The starting design is a nanobody directed at an HPr domain-containing protein from Planctomycetota, and it sits against a largely hydrophobic, helical patch of that target.

Target sequence: MVEKTVTIQNAHGLHVRPATKLADLAGKFKSQVTIHKDGQDVAARSIIELLTLAAAQGTQLKIRAEGPDAAEAVDAIEKLVNARFGLD

Starting design: QVQLVESGGGLVQAGGSLRLSCAASGYTSSIIWVGWFRQAPGKEREGVAAMVLGDGGPLYADSVKGRFTISRDKGKNTVYLQMDSLKPEDTATYYCAAGVPKPGGKTVVQWGQGTQVTVSS

Predicted starting complex, target first:
Amino acid sequence: MVEKTVTIQNAHGLHVRPATKLADLAGKFKSQVTIHKDGQDVAARSIIELLTLAAAQGTQLKIRAEGPDAAEAVDAIEKLVNARFGLD
Amino acid sequence: QVQLVESGGGLVQAGGSLRLSCAASGYTSSIIWVGWFRQAPGKEREGVAAMVLGDGGPLYADSVKGRFTISRDKGKNTVYLQMDSLKPEDTATYYCAAGVPKPGGKTVVQWGQGTQVTVSS
């Protein structure tokens, strides 16, 4: 199991567009990726579940991955979050 | 405040159909997405289908694509989940949830109380 903590940096938080980008990226890996916030765990590949986190700018999330490419998955998602999902 | 009430659950044989309704009340013009979730006993809640109000097409979990259809009333206060070709694996409590923006850039998720769907063999 590989884990990293990230902070949401984009102004509007984890709304539909960032959630879509995160889910698409997570789906490219064989590892199972889970996002954790405040005792709530959701599947990173599910846009629908990601929306329930309601993660605003400044929110800390834990990215957890298990599987053959777990380190790559966590690194890629961390980079996406730190790049503000390619959004403003 | 937004309030959500689910209805339409029940008992149905495998292969059958049900239509769930999610009626929204209160300050409903602020809703940005509405979704259906389900939870079977002993399992984690999972996303089933969602609709982004305003411009998005529907979203579906892979397990229900082609069998379930999310739609909304023209008056925009009720969202439906048409469930066709039901399987025993679809047995769960189904919840409606909505994303509601709040001042300060936050979003609050409002949940309904749930409606039971039971699919028998």
């Amino acid at each position: 199991m590989v884990e990293k903590t990230v902070t949401i940096q984009n102004a509007h938080g984890l709304h539909v567009r960032p959630a879509t980008k995160l889910a698409d990226l997570a789906g490219k890996f064989k590892s199972q990726v889970t996002i954790h916030k405040d005792g709530q765990d959701v599947a990173a590949r599910s846009i629908i579940e990601l929306l329930t986190l309601a993660a605003a700018q400044g929110t800390q999330l834990k990215i957890r991955a298990e599987g053959p490419d777990a380190a790559e998955a966590v690194d890629a998602i961390e980079k996406l979050v730190n790049a503000r999902f390619g959004l403003d | 405040q937004v309030q959500l009430v689910e209805s339409g659950g029940g008992l149905v044989q495998a292969g059958g159909s049900l239509r769930l309704s999610c009626a929204a009340s209160g300050y409903t013009s602020s809703i940005i997405w509405v979704g259906w979730f389900r939870q079977a006993p002993g399992k984690e809640r999972e996303g089933v289908a969602a609709m982004v109000l305003g411009d998005g097409g529907p979203l579906y979990a892979d397990s229900v694509k082609g069998r379930f259809t999310i739609s909304r009333d023209k008056g925009k206060n009720t969202v439906y989940l048409q469930m066709d070709s039901l399987k025993p694996e679809d047995t769960a409590t189904y919840y409606c949830a909505a994303g509601v923006p709040k001042p300060g850039g936050k979003t609050v998720v409002q949940w309904g109380q749930g409606t039971q769907v039971t699919v028998s063999s």

Residues are numbered sequentially along each chain, not by an antibody scheme. All structures and binding outcomes here come from computation, and none from experiment.

The binder's framework residue F37 rests on target I48 and T52, its W111 also meets T52, and its G47 makes a backbone hydrogen bond to target E49. In the binder's loops, W33 (CDR1) lies against target L51, and V109 (CDR3) against target T52. CDR2 places A50 on target I48, V52 on target V16, and L59 across target I47 and I48. Every substitution is in the binder, and each variant is compared with the parent sequence, the best design up to that point.

W33I/L59F changes the tryptophan on target L51 and the leucine on target I47 and I48. The variant is predicted to bind more weakly than the parent sequence. It cannot be placed reliably on the target. Isoleucine offers less surface than tryptophan and phenylalanine is bulkier than leucine, so either could spoil the fit.

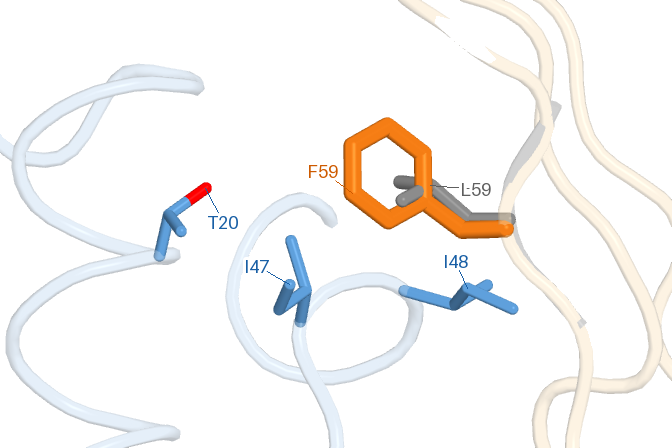
L59F near target T20, I47 and I48, with the variant laid onto the earlier pose, the old side chain in gray, the new one in orange and target residues in blue. In every panel, a dashed line is a polar contact in that particular model; a bond that most other predictions lack is treated as absent in the text.

V52M/P58T alters two CDR2 residues, the valine on target V16 and a proline with no stable target contact. The model suggests that the pair raises affinity. M52 keeps the V16 contact, while T58 stays off the target. A longer, flexible side chain may fit this nonpolar surface better, though replacing proline could also relax the loop. Both substitutions enter the parent sequence.

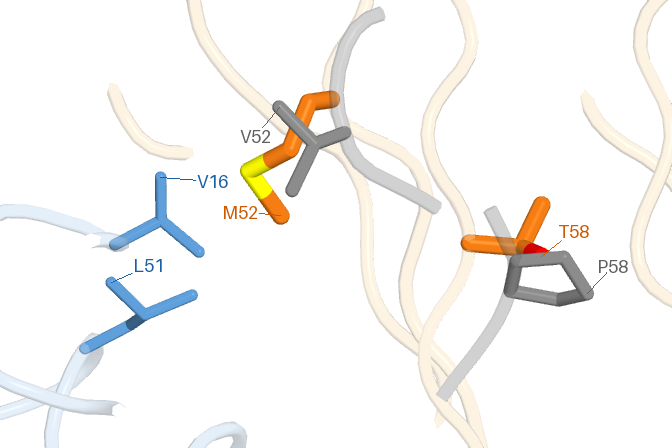
V52M and P58T with target V16 and L51.

I32L/T107E changes a CDR1 residue that makes no lasting contact and a CDR3 threonine that grazes target A54. The result is predicted to be a roughly equivalent binder. L32 remains off the target, and E107 rests more fully on A54, but that added contact brings no net gain in this pairing. Neither is retained.

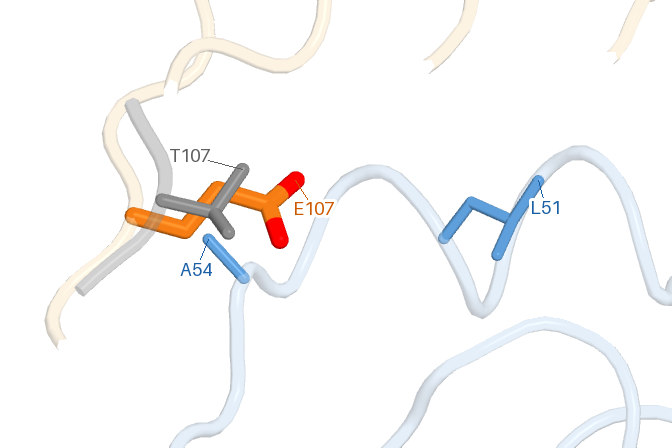
T107E with target L51 and A54.

M52V/L59T restores the original valine opposite target V16 and replaces the leucine on target I47 and I48. In the prediction, this variant binds much less avidly. No dependable binding geometry emerges. Since the starting design accommodates valine at position 52, the likelier cause is the short, polar threonine facing two isoleucines.

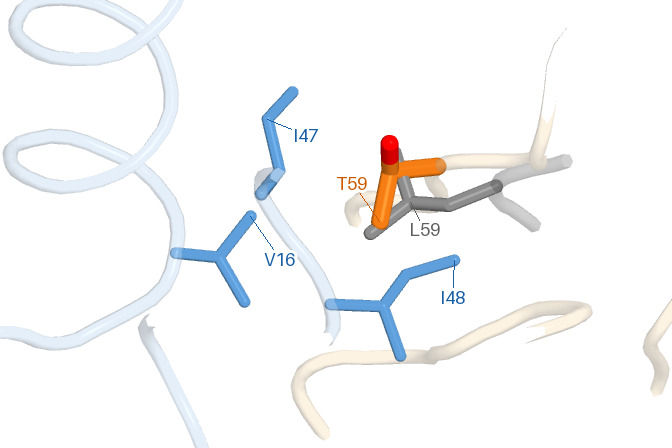
L59T with target V16, I47 and I48.

G57L/T107E replaces a CDR2 glycine that has no regular contact, along with the threonine at the edge of target A54. The computed verdict is a win for binding. L57 brushes target V16, and E107 again lies against A54, presumably through its methylene groups. The contrast with I32L/T107E suggests that L57 helps, although it is not tested alone. Both substitutions are carried forward.

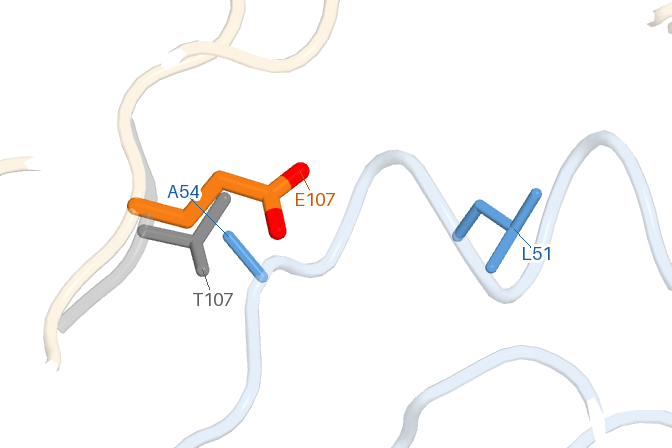
T107E in the G57L/T107E variant, with target L51 and A54.

S29D/P101V/K106R changes one CDR1 and two CDR3 residues, none in sustained contact with the target. Together they confer improved predicted binding. The new residues make no sustained contact either, so the interface contacts do not explain the gain. All three join the parent sequence.

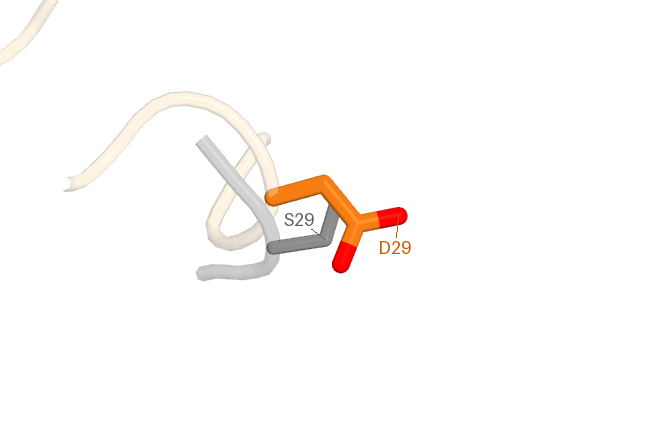
S29D, with no target residue close enough to be drawn.

W33Y/V109H replaces the tryptophan, which in the current parent reaches both target L51 and T52, and the valine on target T52. The variant is expected to bind far more weakly. Its position on the target becomes uncertain. Both replacements are more polar, and they may cover this patch less well while burying groups that need hydrogen-bond partners.

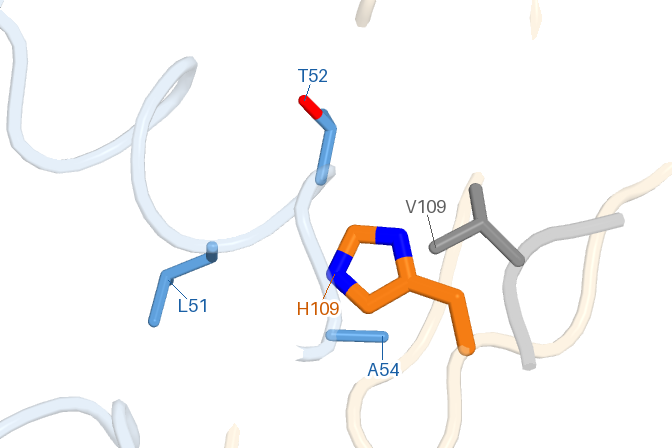
V109H with target L51, T52 and A54.

M52S/L59V shortens the methionine, now spanning target V16 and L51, and the leucine on target I47 and I48. Modelled affinity falls sharply. S52 retains only V16, V59 still meets both isoleucines, and binder W33 loses target T52. Binder D55 gains a salt bridge with target R17, and binder L57 settles against V16 and R17. The smaller side chains appear to let the binder shift, and the new peripheral contacts do not compensate.

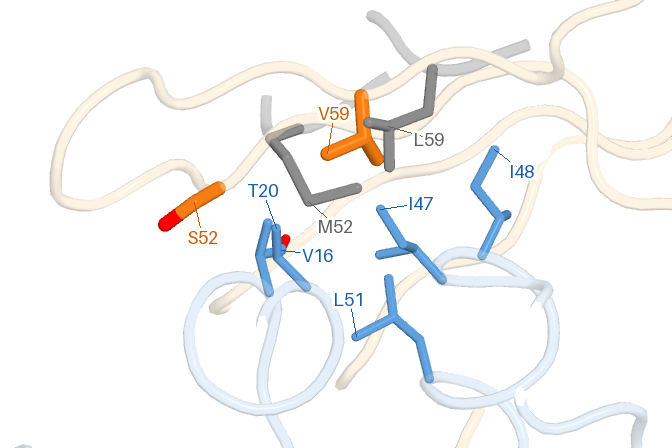
L59V and M52S with target V16, T20, I47, I48 and L51.

L59N/E107D changes the leucine over target I47 and I48 and the glutamate on target A54. This is predicted to make a much poorer binder. The complex has no well-defined arrangement. An amide is a poor partner for two isoleucines, and aspartate has one methylene fewer to offer A54, so both may contribute.

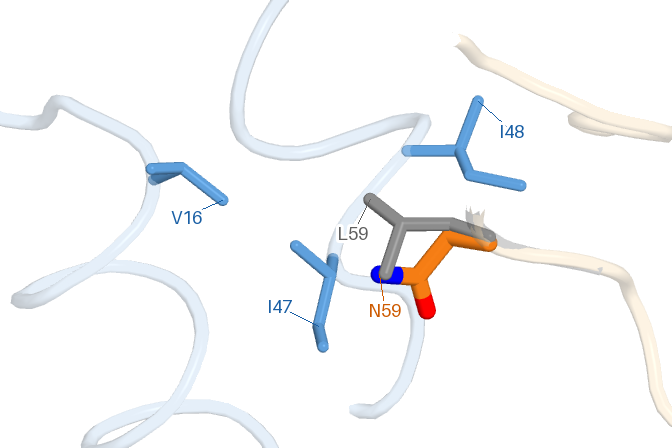
L59N near target V16, I47 and I48, with the variant laid onto the earlier pose.

L57E/E107K puts a charge on the residue skimming target V16 and reverses the charge of the one on target A54. The modelled variant may well bind less avidly. E57 still skims V16, while K107 trades the A54 contact for a hydrogen bond to the backbone of target H12. That bond apparently does not offset the lost packing, the carboxylate beside a valine, or both. The parent sequence stands.

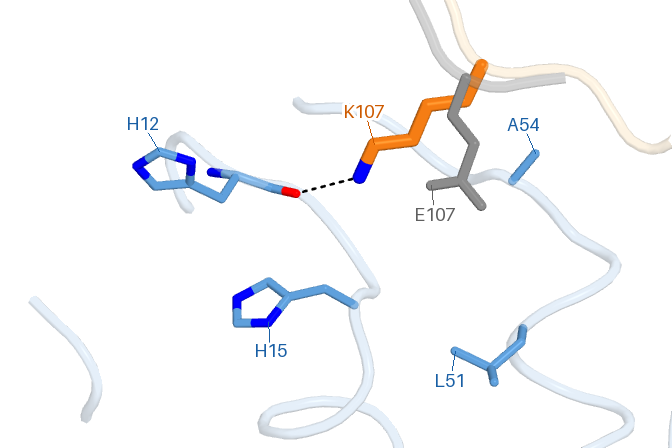
E107K with target H12, H15, L51 and A54.

A50S/E107F replaces the alanine against target I48 and the glutamate against target A54. By prediction, the pair is a heavy loss for binding. No trustworthy complex is obtained. A hydroxyl may be costly to bury against I48, and a rigid ring may not fit beside A54.

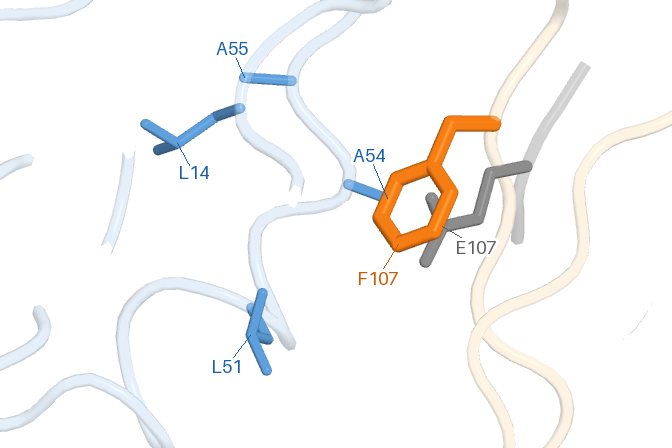
E107F with target L14, L51, A54 and A55.

M52L/L59V makes two conservative changes, at the methionine on target V16 and L51 and the leucine on target I47 and I48. They confer greatly diminished computed binding. L52 keeps only V16, and V59 only I48. Binder W33 also loses target T52, binder E107 loses target A54, and the backbone hydrogen bond from binder G47 to target E49 disappears. Hydrophobicity alone seems insufficient here, with side-chain length and shape probably setting how the whole binder seats.

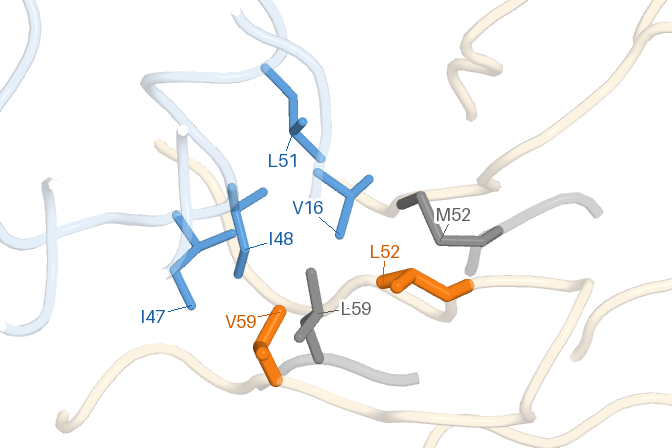
L59V and M52L with target V16, I47, I48 and L51.

G99E/V109L changes a CDR3 glycine without a persistent contact and the valine on target T52. Predicted binding is far weaker than that of the parent sequence. E99 makes only glancing contact with target H15, and L109 stays on T52, but binder M52 loses target L51 and binder E107 loses target A54. Added bulk at either site may displace CDR3 and tilt the binder.

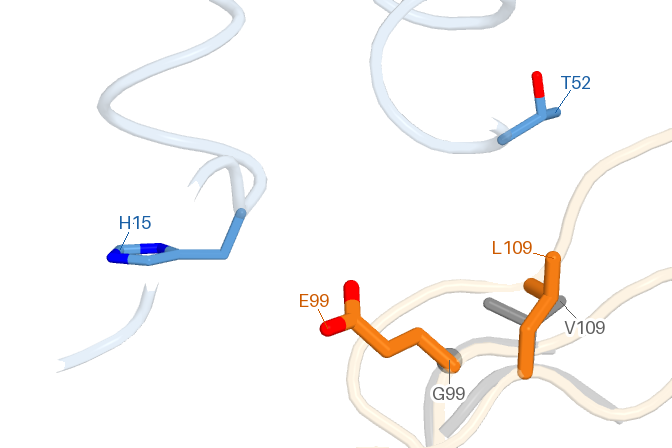
V109L and G99E with target H15 and T52, the old binder laid onto the new pose.

A50Y/L59F introduces aromatic rings at the alanine on target I48 and the leucine on target I47 and I48. The model points to much lower affinity. It finds no convincing placement for the binder. The two positions converge on I48, where there is probably too little room for the rings.

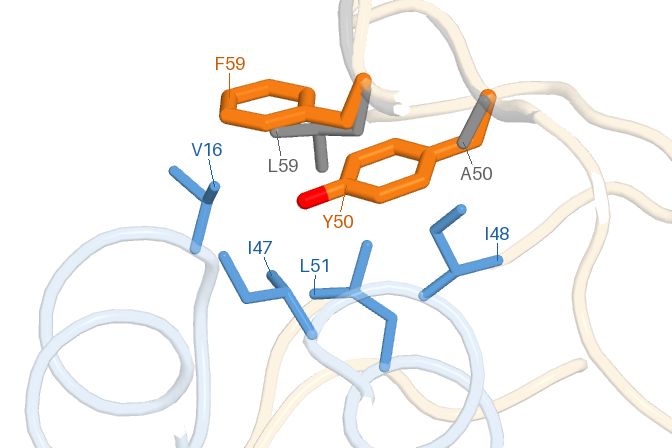
L59F and A50Y near target V16, I47, I48 and L51, with the variant laid onto the earlier pose.

A50L/L57I enlarges the alanine on target I48 and swaps the leucine bordering target V16 for its isomer. The variant is modelled as a far poorer binder. L50 reaches both I48 and target L51, but binder M52 loses L51, and I57 no longer holds a contact. The larger residue at position 50 may compete with the methionine for the same surface.

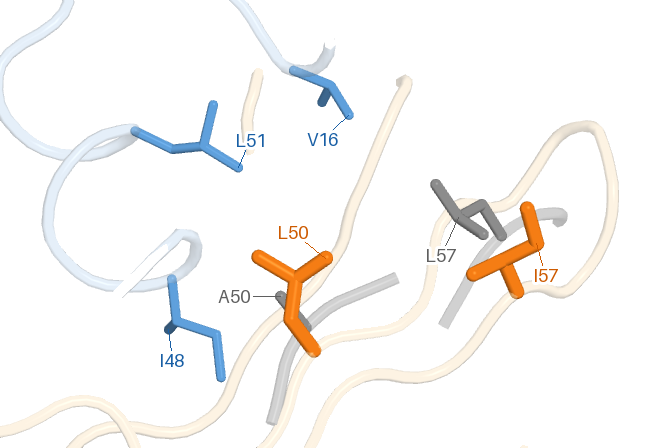
A50L and L57I with target V16, I48 and L51.

I32F/L59K/E107D changes the noncontacting CDR1 isoleucine, the leucine on target I47 and I48, and the glutamate on target A54. The binder is expected to hold the target much less avidly. Its binding mode is unresolved. A charged lysine on the isoleucine pair is a plausible cause, although E107D also appears in the similarly affected L59N/E107D variant.

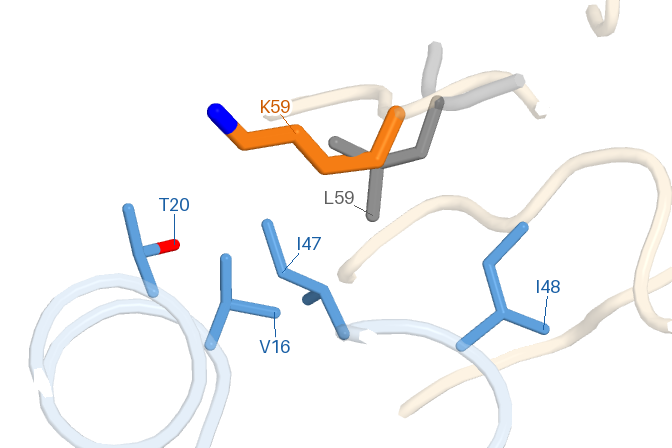
L59K with target V16, T20, I47 and I48.

I32L/L57I/E107L alters the same CDR1 isoleucine, the leucine in light contact with target V16, and the glutamate on target A54. The calculation marks this as a large setback for binding. L32 and I57 make no consistent contact, while L107 keeps A54. These modest contact changes do not account for the size of the drop, though a β-branched residue at position 57 may distort CDR2 both here and in A50L/L57I.

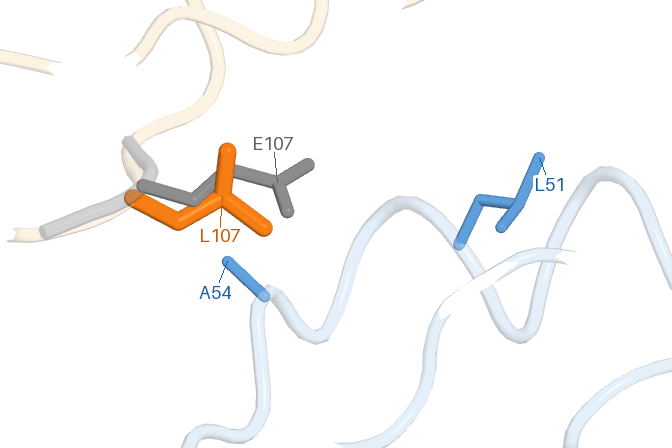
E107L with target L51 and A54.

A50M/L57K/L59V changes the CDR2 residues that meet target I48, target V16 and the target I47–I48 pair, respectively. The combination confers severely reduced predicted binding. The binder has no credible position on the target. Crowding at position 50, a charge near V16 and shorter reach at position 59 could each play a part.

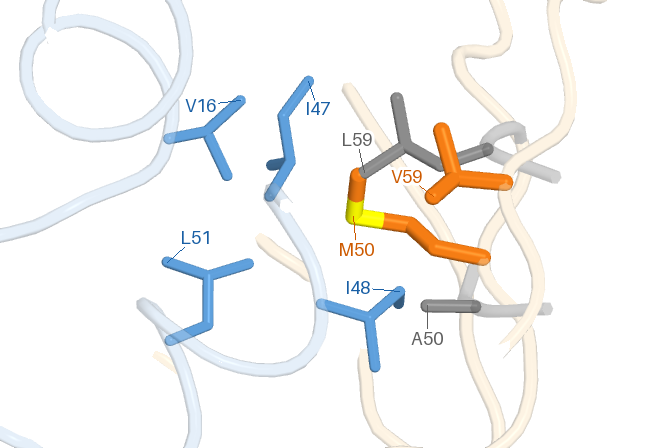
L59V and A50M with target V16, I47, I48 and L51.

The best design overall is the S29D/P101V/K106R variant, which also inherits V52M/P58T and G57L/T107E. It is predicted to bind far better than the starting design, and its interface is modelled with confidence.

Final design: QVQLVESGGGLVQAGGSLRLSCAASGYTDSIIWVGWFRQAPGKEREGVAAMMLGDGLTLYADSVKGRFTISRDKGKNTVYLQMDSLKPEDTATYYCAAGVVKPGGREVVQWGQGTQVTVSS

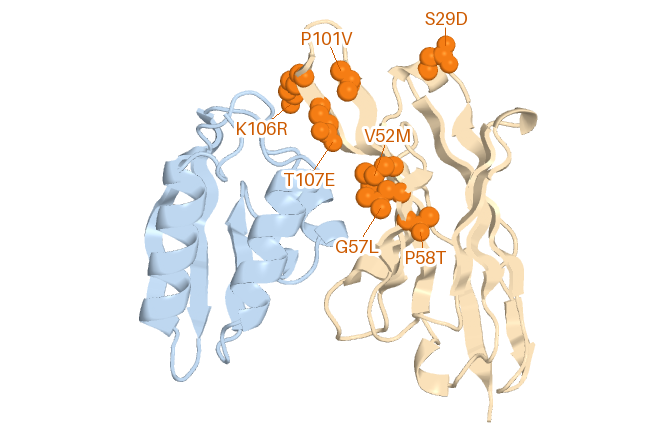
The whole final complex, with the target in pale blue, the binder in pale orange and side chains that differ from the start as orange spheres.

The predictions favor a closely fitted, nonpolar surface over target V16, I47, I48, L51 and T52, although substitutions always come in groups and the preferences of single positions remain inferences. On the binder, they favor leucine at 59 across the target's isoleucine pair, a small alanine at 50 beside it, and a long, flexible methionine at 52 bridging target V16 and L51. The broad ring of binder W33 covers target L51 and T52, and the compact V109 adds to the packing on T52. Binder F37, W111 and the G47 backbone bond to target E49 complete the core, but these positions are never varied. At the rim, the favored pairing is binder L57 near target V16 and binder E107 against target A54.

The predictions argue against replacing binder L59, since every variant that does so fares worse, whether the new residue is smaller, aromatic, polar or charged. They also disfavor bulk or a hydroxyl at binder position 50, shorter side chains at 52, and more polar rings at 33 and 109. A new salt bridge or hydrogen bond at the edge does not, in these models, make up for disturbed packing on the target.